Researcher: Which surface of the target does the binder cover?

Modeller: A largely helical face of dephospho-CoA kinase from an Acidobacteriota bacterium, where hydrophobic patches lie among charged side chains. Every structure and outcome we discuss is computed, not measured.

Researcher: The target sequence is MGRVVLTGGIATGKSYVLDRFTALGVPTLDADHLAHDAQAPGGPAWQAIRDYFGAEMFDERGYLDRPKLGALVFADAQAIATLNRLVHPHVRAAITTWFANLAPPTRFGVVAIPLFYEVPRTEVFDHVIVTTCQASRQLARVVARGLTEPQAQLRIDAQLTTAVKVQRADDVIWTDGTHADTDHQVEALWGALSAVTSWATRRAPNTAPRRS

The starting design, a minibinder with three helices, is MSFLEKLKEVLKEAISILDDSDDDSDFSISYWFKELKNIVKKFWKKVNGDDEEPTDEDYRKAWIEIYEE

Predicted structure:
């Protein structure tokens, strides 16, 4: 079973590409929702977070209250690290279980992880796909969300550069062209990944990329 | 503008940038704060331009004042 990660910077077309893999019949998972769900009421991390941070950090719906937590986050450098320590084991387990439940004729599954290179991870993956586009295209797409150009540039600059992500990736999908151009790249990559008979295992971002 | 008032403006702008630029409102709160800190760090350097960095207590005070408004 191929364990494939899809990642990319803001506005580089990651969600579109994930949807294209789904349309080809590839099982797909969005890891952002797993972290959110793990922290939500009824989630596997909810009680541990509440035990550590206290009931006063939560709103009346039982969610962590961002304004209240922010005062702690800026006063205590360990607060975010502790929250991640409480949440990440559940996200890792959910991804591992999701891959383990994939069965023939499925050849690989794709997990979207938007901050894959920016956040330390211990999950095992075989292959990393990066979505990217030219800097001017990315800027224009972020501006289209309602930001000024300086605001959009600041948002982009908060992430690791495109060059770093491309250098680390096993494959890159360039979303500068039409949707048809993107679709052709996804289909070509789908065909190549479907033909893999032996995977080289990759660890999360503190290891160099490997060819499959 | 005072140091604290400048810091409050940087925080407000960074919060707005992050909340307005995301197409997925279900981000984990830890990812949201990690992105916020990165934006604030870069924006503070742009606005302040000197070696004077806010302390953790400066950030905490500015944050609390923003949400008491």
């Amino acid at each position: 079973m191929g364990r494939v990660v899809l990642t990319g910077g803001i506005a580089t077309g990651k969600s579109y590409v994930l949807d294209r893999f789904t349309a080809l019949g590839v099982p797909t998972l969005d890891a952002d929702h797993l972290a959110h769900d793990a922290q939500a009421p009824g989630g596997p991390a909810w009680q541990a977070i509440r035990d550590y941070f206290g009931a006063e950090m939560f709103d009346e719906r039982g969610y962590l209250d961002r304004p209240k937590l922010g005062a702690l986050v800026f006063a205590d450098a360990q607060a975010i690290a502790t929250l991640n320590r409480l949440v990440h084991p559940h996200v890792r387990a959910a991804i591992t279980t999701w891959f383990a439940n994939l069965a023939p004729p499925t050849r690989f599954g794709v997990v979207a992880i938007p901050l894959f290179y920016e956040v330390p991870r211990t999950e095992v993956f075989d292959h990393v796909i990066v979505t990217t586009c030219q800097a001017s295209r990315q800027l224009a797409r972020v501006v289209a969300r309602g930001l000024t150009e300086p605001q959009a540039q600041l948002r982009i600059d908060a992430q690791l550069t495109t060059a770093v992500k491309v250098q680390r990736a096993d494959d890159v999908i360039w979303t500068d062209g039409t949707h048809a151009d993107t679709d052709h790249q996804v289909e070509a990559l789908w065909g190549a990944l479907s033909a893999v008979t032996s995977w080289a295992t990759r660890r999360a971002p503190n290891t160099a990329p490997r060819r499959s | 503008m005072s140091f604290l008032e400048k810091l409050k403006e940087v925080l407000k702008e960074a919060i707005s940038i992050l909340d307005d630029s995301d197409d997925d409102s279900d981000f984990s709160i830890s990812y949201w704060f990690k992105e916020l800190k990165n934006i604030v760090k870069k924006f503070w350097k742009k606005v302040n331009g000197d070696d004077e960095e806010p302390t953790d207590e400066d950030y905490r005070k500015a944050w609390i004042e923003i949400y008491e408004e």

The first round is D19V+E35D. In binder helix 1, D19 forms a salt bridge with target R66. In helix 2, E35 pairs with target R155 and lies against L115.

Modeller: This is expected to hurt, so the start remains the incumbent, our best design so far. V19 has no stable contact, and D35 keeps its bridge but no longer reaches target L115. Either loss could be responsible.

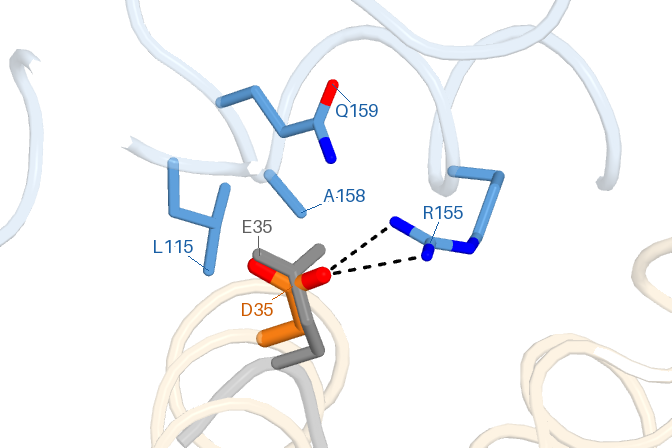
E35D beside target L115, R155, A158 and Q159, with the old side chain gray, the new one orange and target residues blue. Throughout, dashed lines are the polar contacts of just the one model drawn; the description keeps to bonds found in a majority of the models.

Researcher: What about S28A+E35N? S28, in the binder's loop, grazes target A35, H36 and Q39, and E35 still holds its bridge.

Modeller: The modelled interface improves, and both mutations are kept. A28 settles against target A35, while N35 only brushes R155, A158 and Q159. Binder D23 gains a bridge to R155, perhaps making the acid at 35 dispensable.

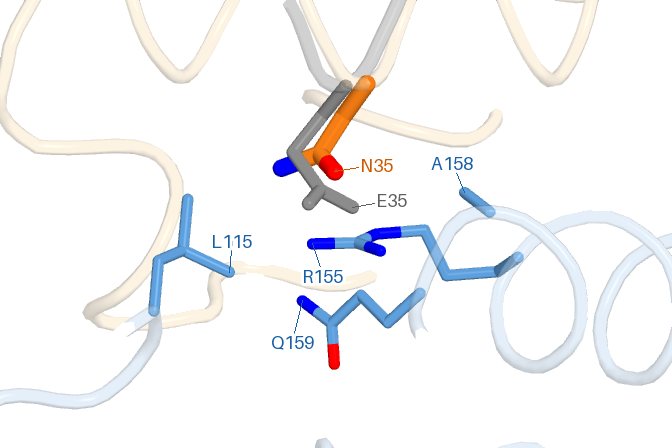
E35N with target L115, R155, A158 and Q159.

Researcher: Next is I29V+W32Q, early in helix 2. I29 rests on target L64, R66 and L69, and W32 on R66.

Modeller: The pair is predicted to be severely damaging and is dropped. The binder cannot be placed reliably, so there are no new contacts to read. Shrinking both side chains may remove too much cover around target R66.

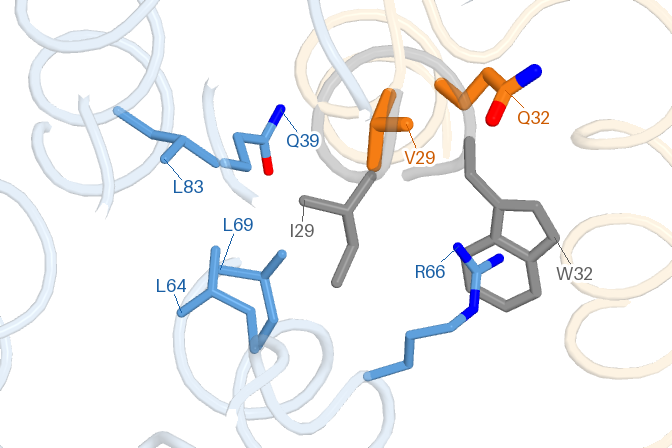
I29V+W32Q with target Q39, L64, R66, L69 and L83.

Researcher: And D23Q+S30G? Loop residue D23 touches target I10 and bridges to R145 and R155. S30, in helix 2, meets target I80 and L83 and hydrogen-bonds to N84.

Modeller: The modelled interface deteriorates sharply, so the incumbent stays. Q23 merely skims target R155, and G30 hardly reaches serine's partners. The lost polar links and glycine's flexibility are both suspects.

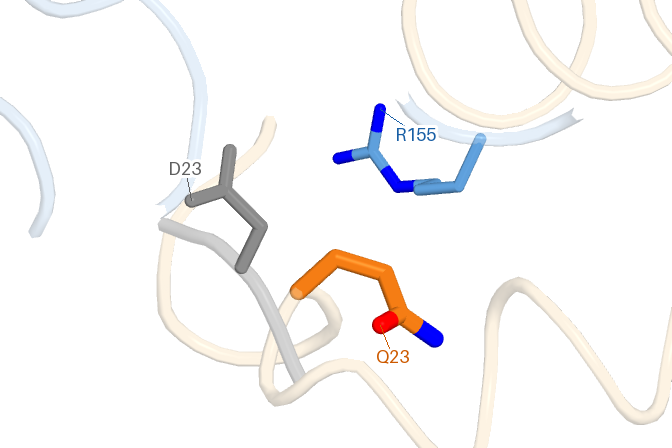
D23Q near target R155, with the old binder laid onto the new pose.

Researcher: How does F33T+D56S fare? F33, in helix 2, spans target R66, L69, G70, V73 and I80. D56, in helix 3, is at the fringe of target F74 and A75.

Modeller: It is expected to hurt badly and is discarded. S56 meets target A75, but T33 retains only L69 and V73. Threonine probably cannot fill the hydrophobic space the ring occupies.

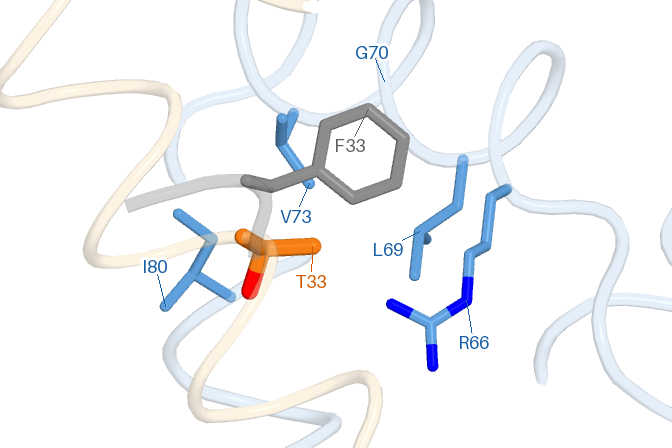
F33T with target R66, L69, G70, V73 and I80.

Researcher: Then K34F alone. This helix 2 lysine lies against target E118 and V119.

Modeller: It is predicted to be advantageous and joins the incumbent. F34 keeps both neighbours and adds target L115. The gain belongs to this mutation, probably because a ring covers the leucine and valine better than a charged chain does.

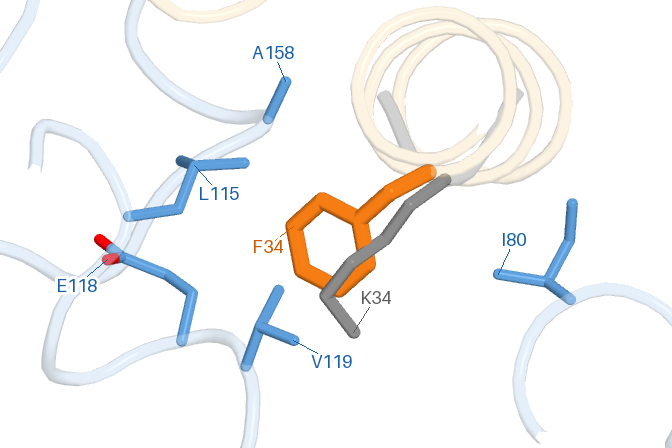
K34F with target I80, L115, E118, V119 and A158.

Researcher: What of Y31I+F34Q? Y31, also in helix 2, contacts target D32, L115 and V119 and hydrogen-bonds to H88 and R121. F34 sits as you describe.

Modeller: The modelled interface deteriorates, and neither is kept. I31 holds only target L115, and Q34 scarcely meets V119. Removing both rings probably leaves that patch poorly covered.

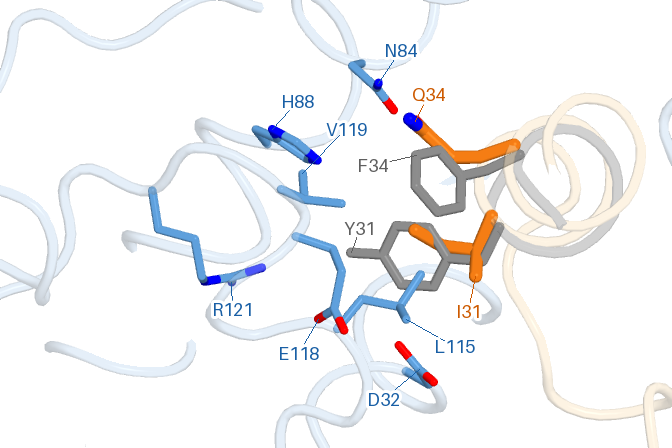
Y31I+F34Q with target D32, N84, H88, L115, E118, V119 and R121.

Researcher: Now F27Y+F33T. Loop residue F27 leans on target D32, H33 and H36, with a backbone hydrogen bond to D32. F33 fills its site around target L69 and V73.

Modeller: This is predicted to be damaging, leaving the incumbent in place. Y27 stays on the histidines and adds a backbone bond to target R66, but T33 again keeps just L69 and V73. Two setbacks sharing F33T point toward that mutation, though it never appears alone.

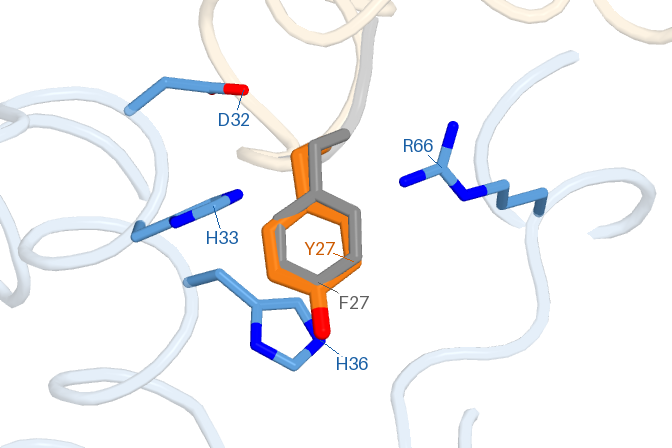
F27Y with target D32, H33, H36 and R66.

Researcher: What happens with D20I+D23K? D20, in helix 1, lightly touches target R145 and L147. D23 has its bridges to R145 and R155.

Modeller: The pair is expected to help and becomes part of the incumbent. I20 nestles against target G146 and L147, K23 finds no lasting partner, and binder D22 now bridges to R155. The hydrophobic contact and the replacement bridge plausibly compensate. Evidently D23 is not essential, so its loss need not explain the D23Q+S30G result.

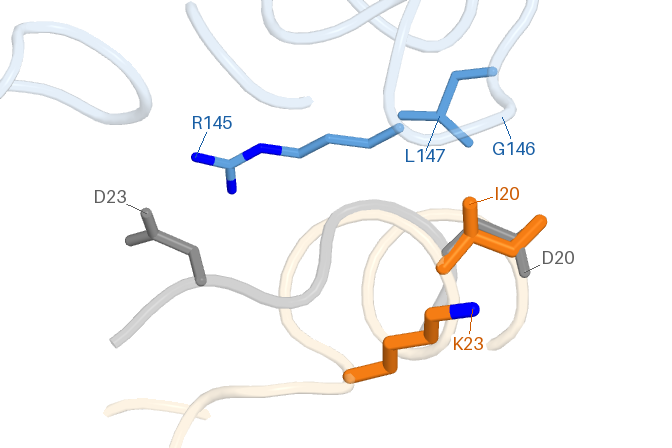
D20I+D23K with target R145, G146 and L147, the old binder laid onto the new pose.

Researcher: And Y31E+W32Y? Y31 now lies on target P114 and L115 and hydrogen-bonds to R155. W32 rests on target R66.

Modeller: They are predicted to be tolerated, with no clear gain, so the incumbent stands. Y32 still covers target R66, suggesting another aromatic can serve. E31 keeps target L115 but approaches the like-charged D32, and the contacts don't explain why that costs so little.

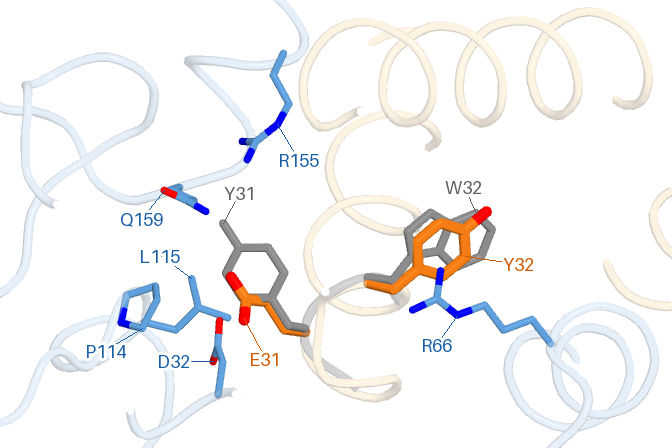
Y31E+W32Y with target D32, R66, P114, L115, R155 and Q159.

Researcher: Next, I29M+S30G. I29 sits on target L64, R66 and L69, and S30 bonds to N84.

Modeller: The modelled interface is about unchanged, and the pair is not adopted. M29 keeps target L64 and R66 and makes a backbone hydrogen bond to Q39, while G30 only grazes L83 and N84. Glycine is thus acceptable in this setting, and the earlier sharp decline may depend on the combination.

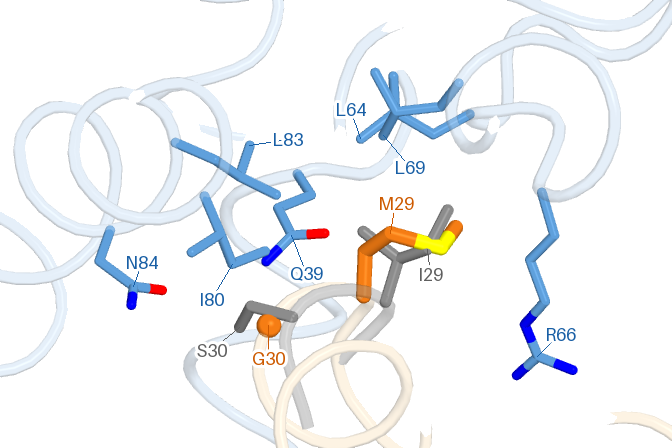
I29M+S30G with target Q39, L64, R66, L69, I80, L83 and N84.

Researcher: What about I17V+F43V? I17, in helix 1, contacts target L147, Q151, L154 and R155. F43, in helix 2, also meets L154.

Modeller: That is expected to hurt, so both are left behind. V17 loses target L154 and R155, though V43 still touches L154. The smaller side chains probably enclose that leucine less well.

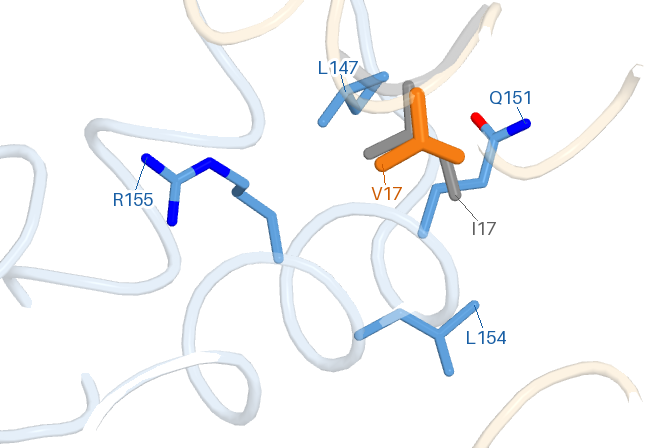
I17V with target L147, Q151, L154 and R155.

Researcher: Then D22Y+F34L. D22, in helix 1, bridges to target R155, and F34 covers L115, E118 and V119.

Modeller: The modelled interface deteriorates, and the incumbent holds. Y22 barely reaches target R155, and L34 trades the ring's partners for I80. Hydrophobicity alone may not suffice at 34, but the lost bridge could equally be the cause.

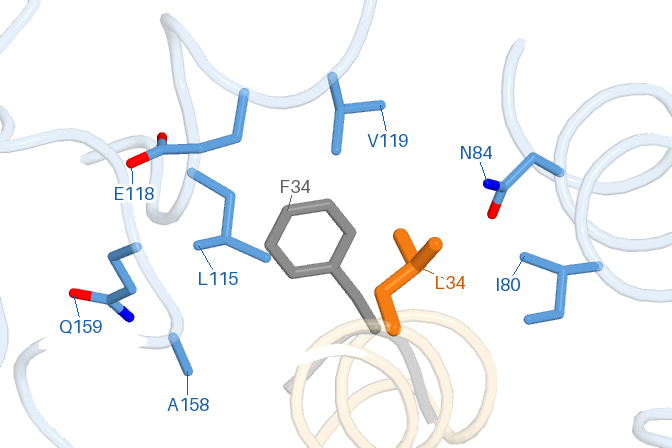
F34L with target I80, N84, L115, E118, V119, A158 and Q159.

Researcher: How about A28R+N38W? A28 touches target A35 and bonds through its backbone to D32. N38, in helix 2, lies against target A158 and hydrogen-bonds to its backbone.

Modeller: These are predicted to be damaging and are set aside. R28 contacts target A35 and V87 but brings its positive charge near R121. W38 stays on target A158 without the hydrogen bond. Repulsion and the missing bond may each contribute.

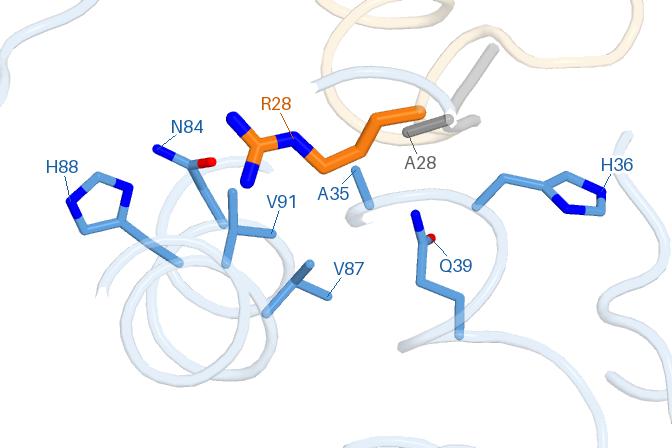
A28R with target A35, H36, Q39, N84, V87, H88 and V91.

Researcher: And S21A+N35L? S21, in helix 1, touches and hydrogen-bonds to target R155, while its backbone bonds to R145. N35 now bonds to target R155 and Q159 and touches A158.

Modeller: The modelled interface improves, and both carry forward. A21 preserves the backbone bond and still lies against target R155, while L35 fits against L115, R155 and A158. Nonpolar packing, including along arginine's carbon chain, seems to outweigh the surrendered hydrogen bonds, though the two contributions can't be separated.

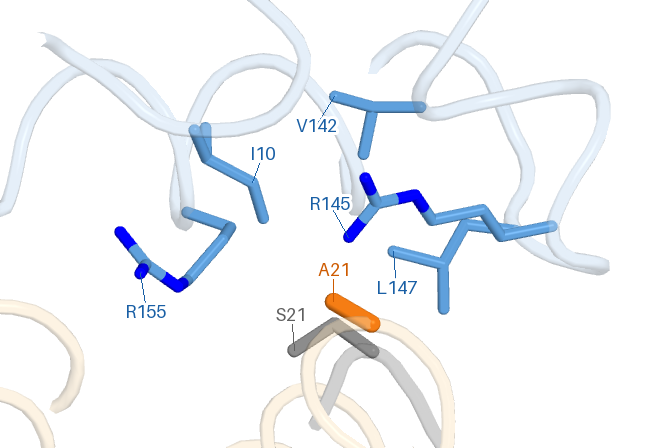
S21A with target I10, V142, R145, L147 and R155.

Researcher: What of F27M+Y67K? F27 now rests on target D32 and P114, and Y67, in helix 3, on target P67.

Modeller: They are predicted to be tolerated but bring no clear benefit, so the incumbent is unchanged. M27 only brushes target D32 and H36, and K67 still meets P67. Neither ring appears essential.

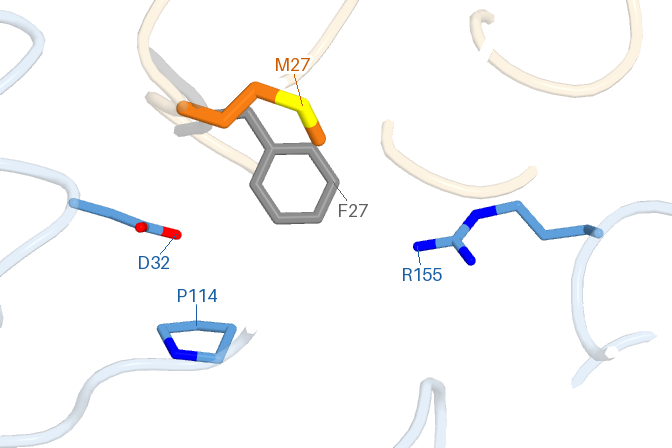
F27M with target D32, P114 and R155.

Researcher: Now I20P+I39V. I20 lies on target G146 and L147, and I39, in helix 2, on L154, R155 and A158.

Modeller: This is expected to hurt and is not retained. P20 keeps only target L147, and V39 only L154. Both cover less surface, and proline may also disturb helix 1.

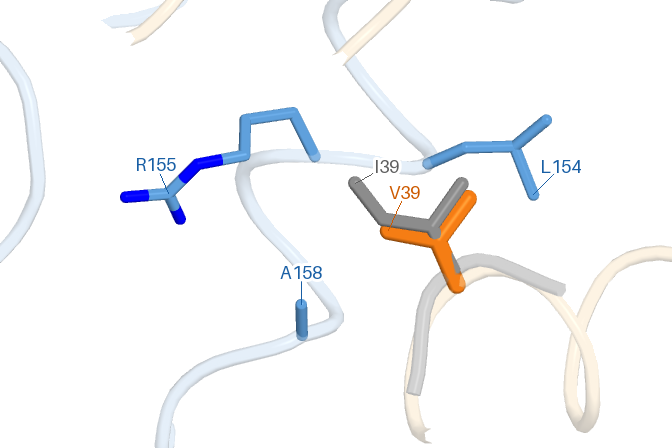
I39V with target L154, R155 and A158.

Researcher: Which design comes out best overall?

Modeller: The one carrying D20I+S21A+D23K+S28A+K34F+E35L. It is predicted to be far better than the start, with a confidently modelled interface. Its sequence is MSFLEKLKEVLKEAISILDIADKDSDFAISYWFFLLKNIVKKFWKKVNGDDEEPTDEDYRKAWIEIYEE

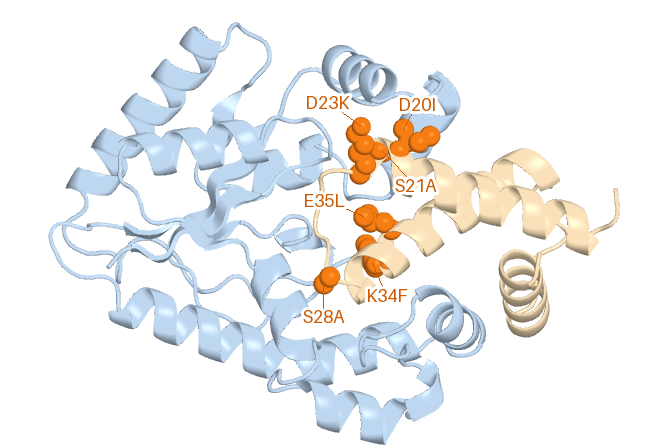
The whole final complex, with the target pale blue, the binder pale orange and side chains that differ from the start as orange spheres.

Researcher: So what does this target want from a binder?

Modeller: The predictions favor broad hydrophobic coverage, though most of the evidence comes from paired mutations. The clearest case is phenylalanine at binder position 34, which in the final model rests on target E118. Around target L69 and R66, they favor F33, isoleucine or methionine at 29 and an aromatic at 32. Along target L147 to A158, they favor I17, I20, L35, I39 and F43, with small alanines at 21 and, beside target A35, at 28.

Polar links worth keeping appear to be binder D22 to target R155 and N38 to the backbone of A158. Binder L11, L36, Y59 and W63 surround target F74, but are never varied. Positions 27 and 67 seem more forgiving. The predictions argue against shrinking the main hydrophobic side chains, placing proline at 20, or bringing a bulky positive charge to 28 near target R121.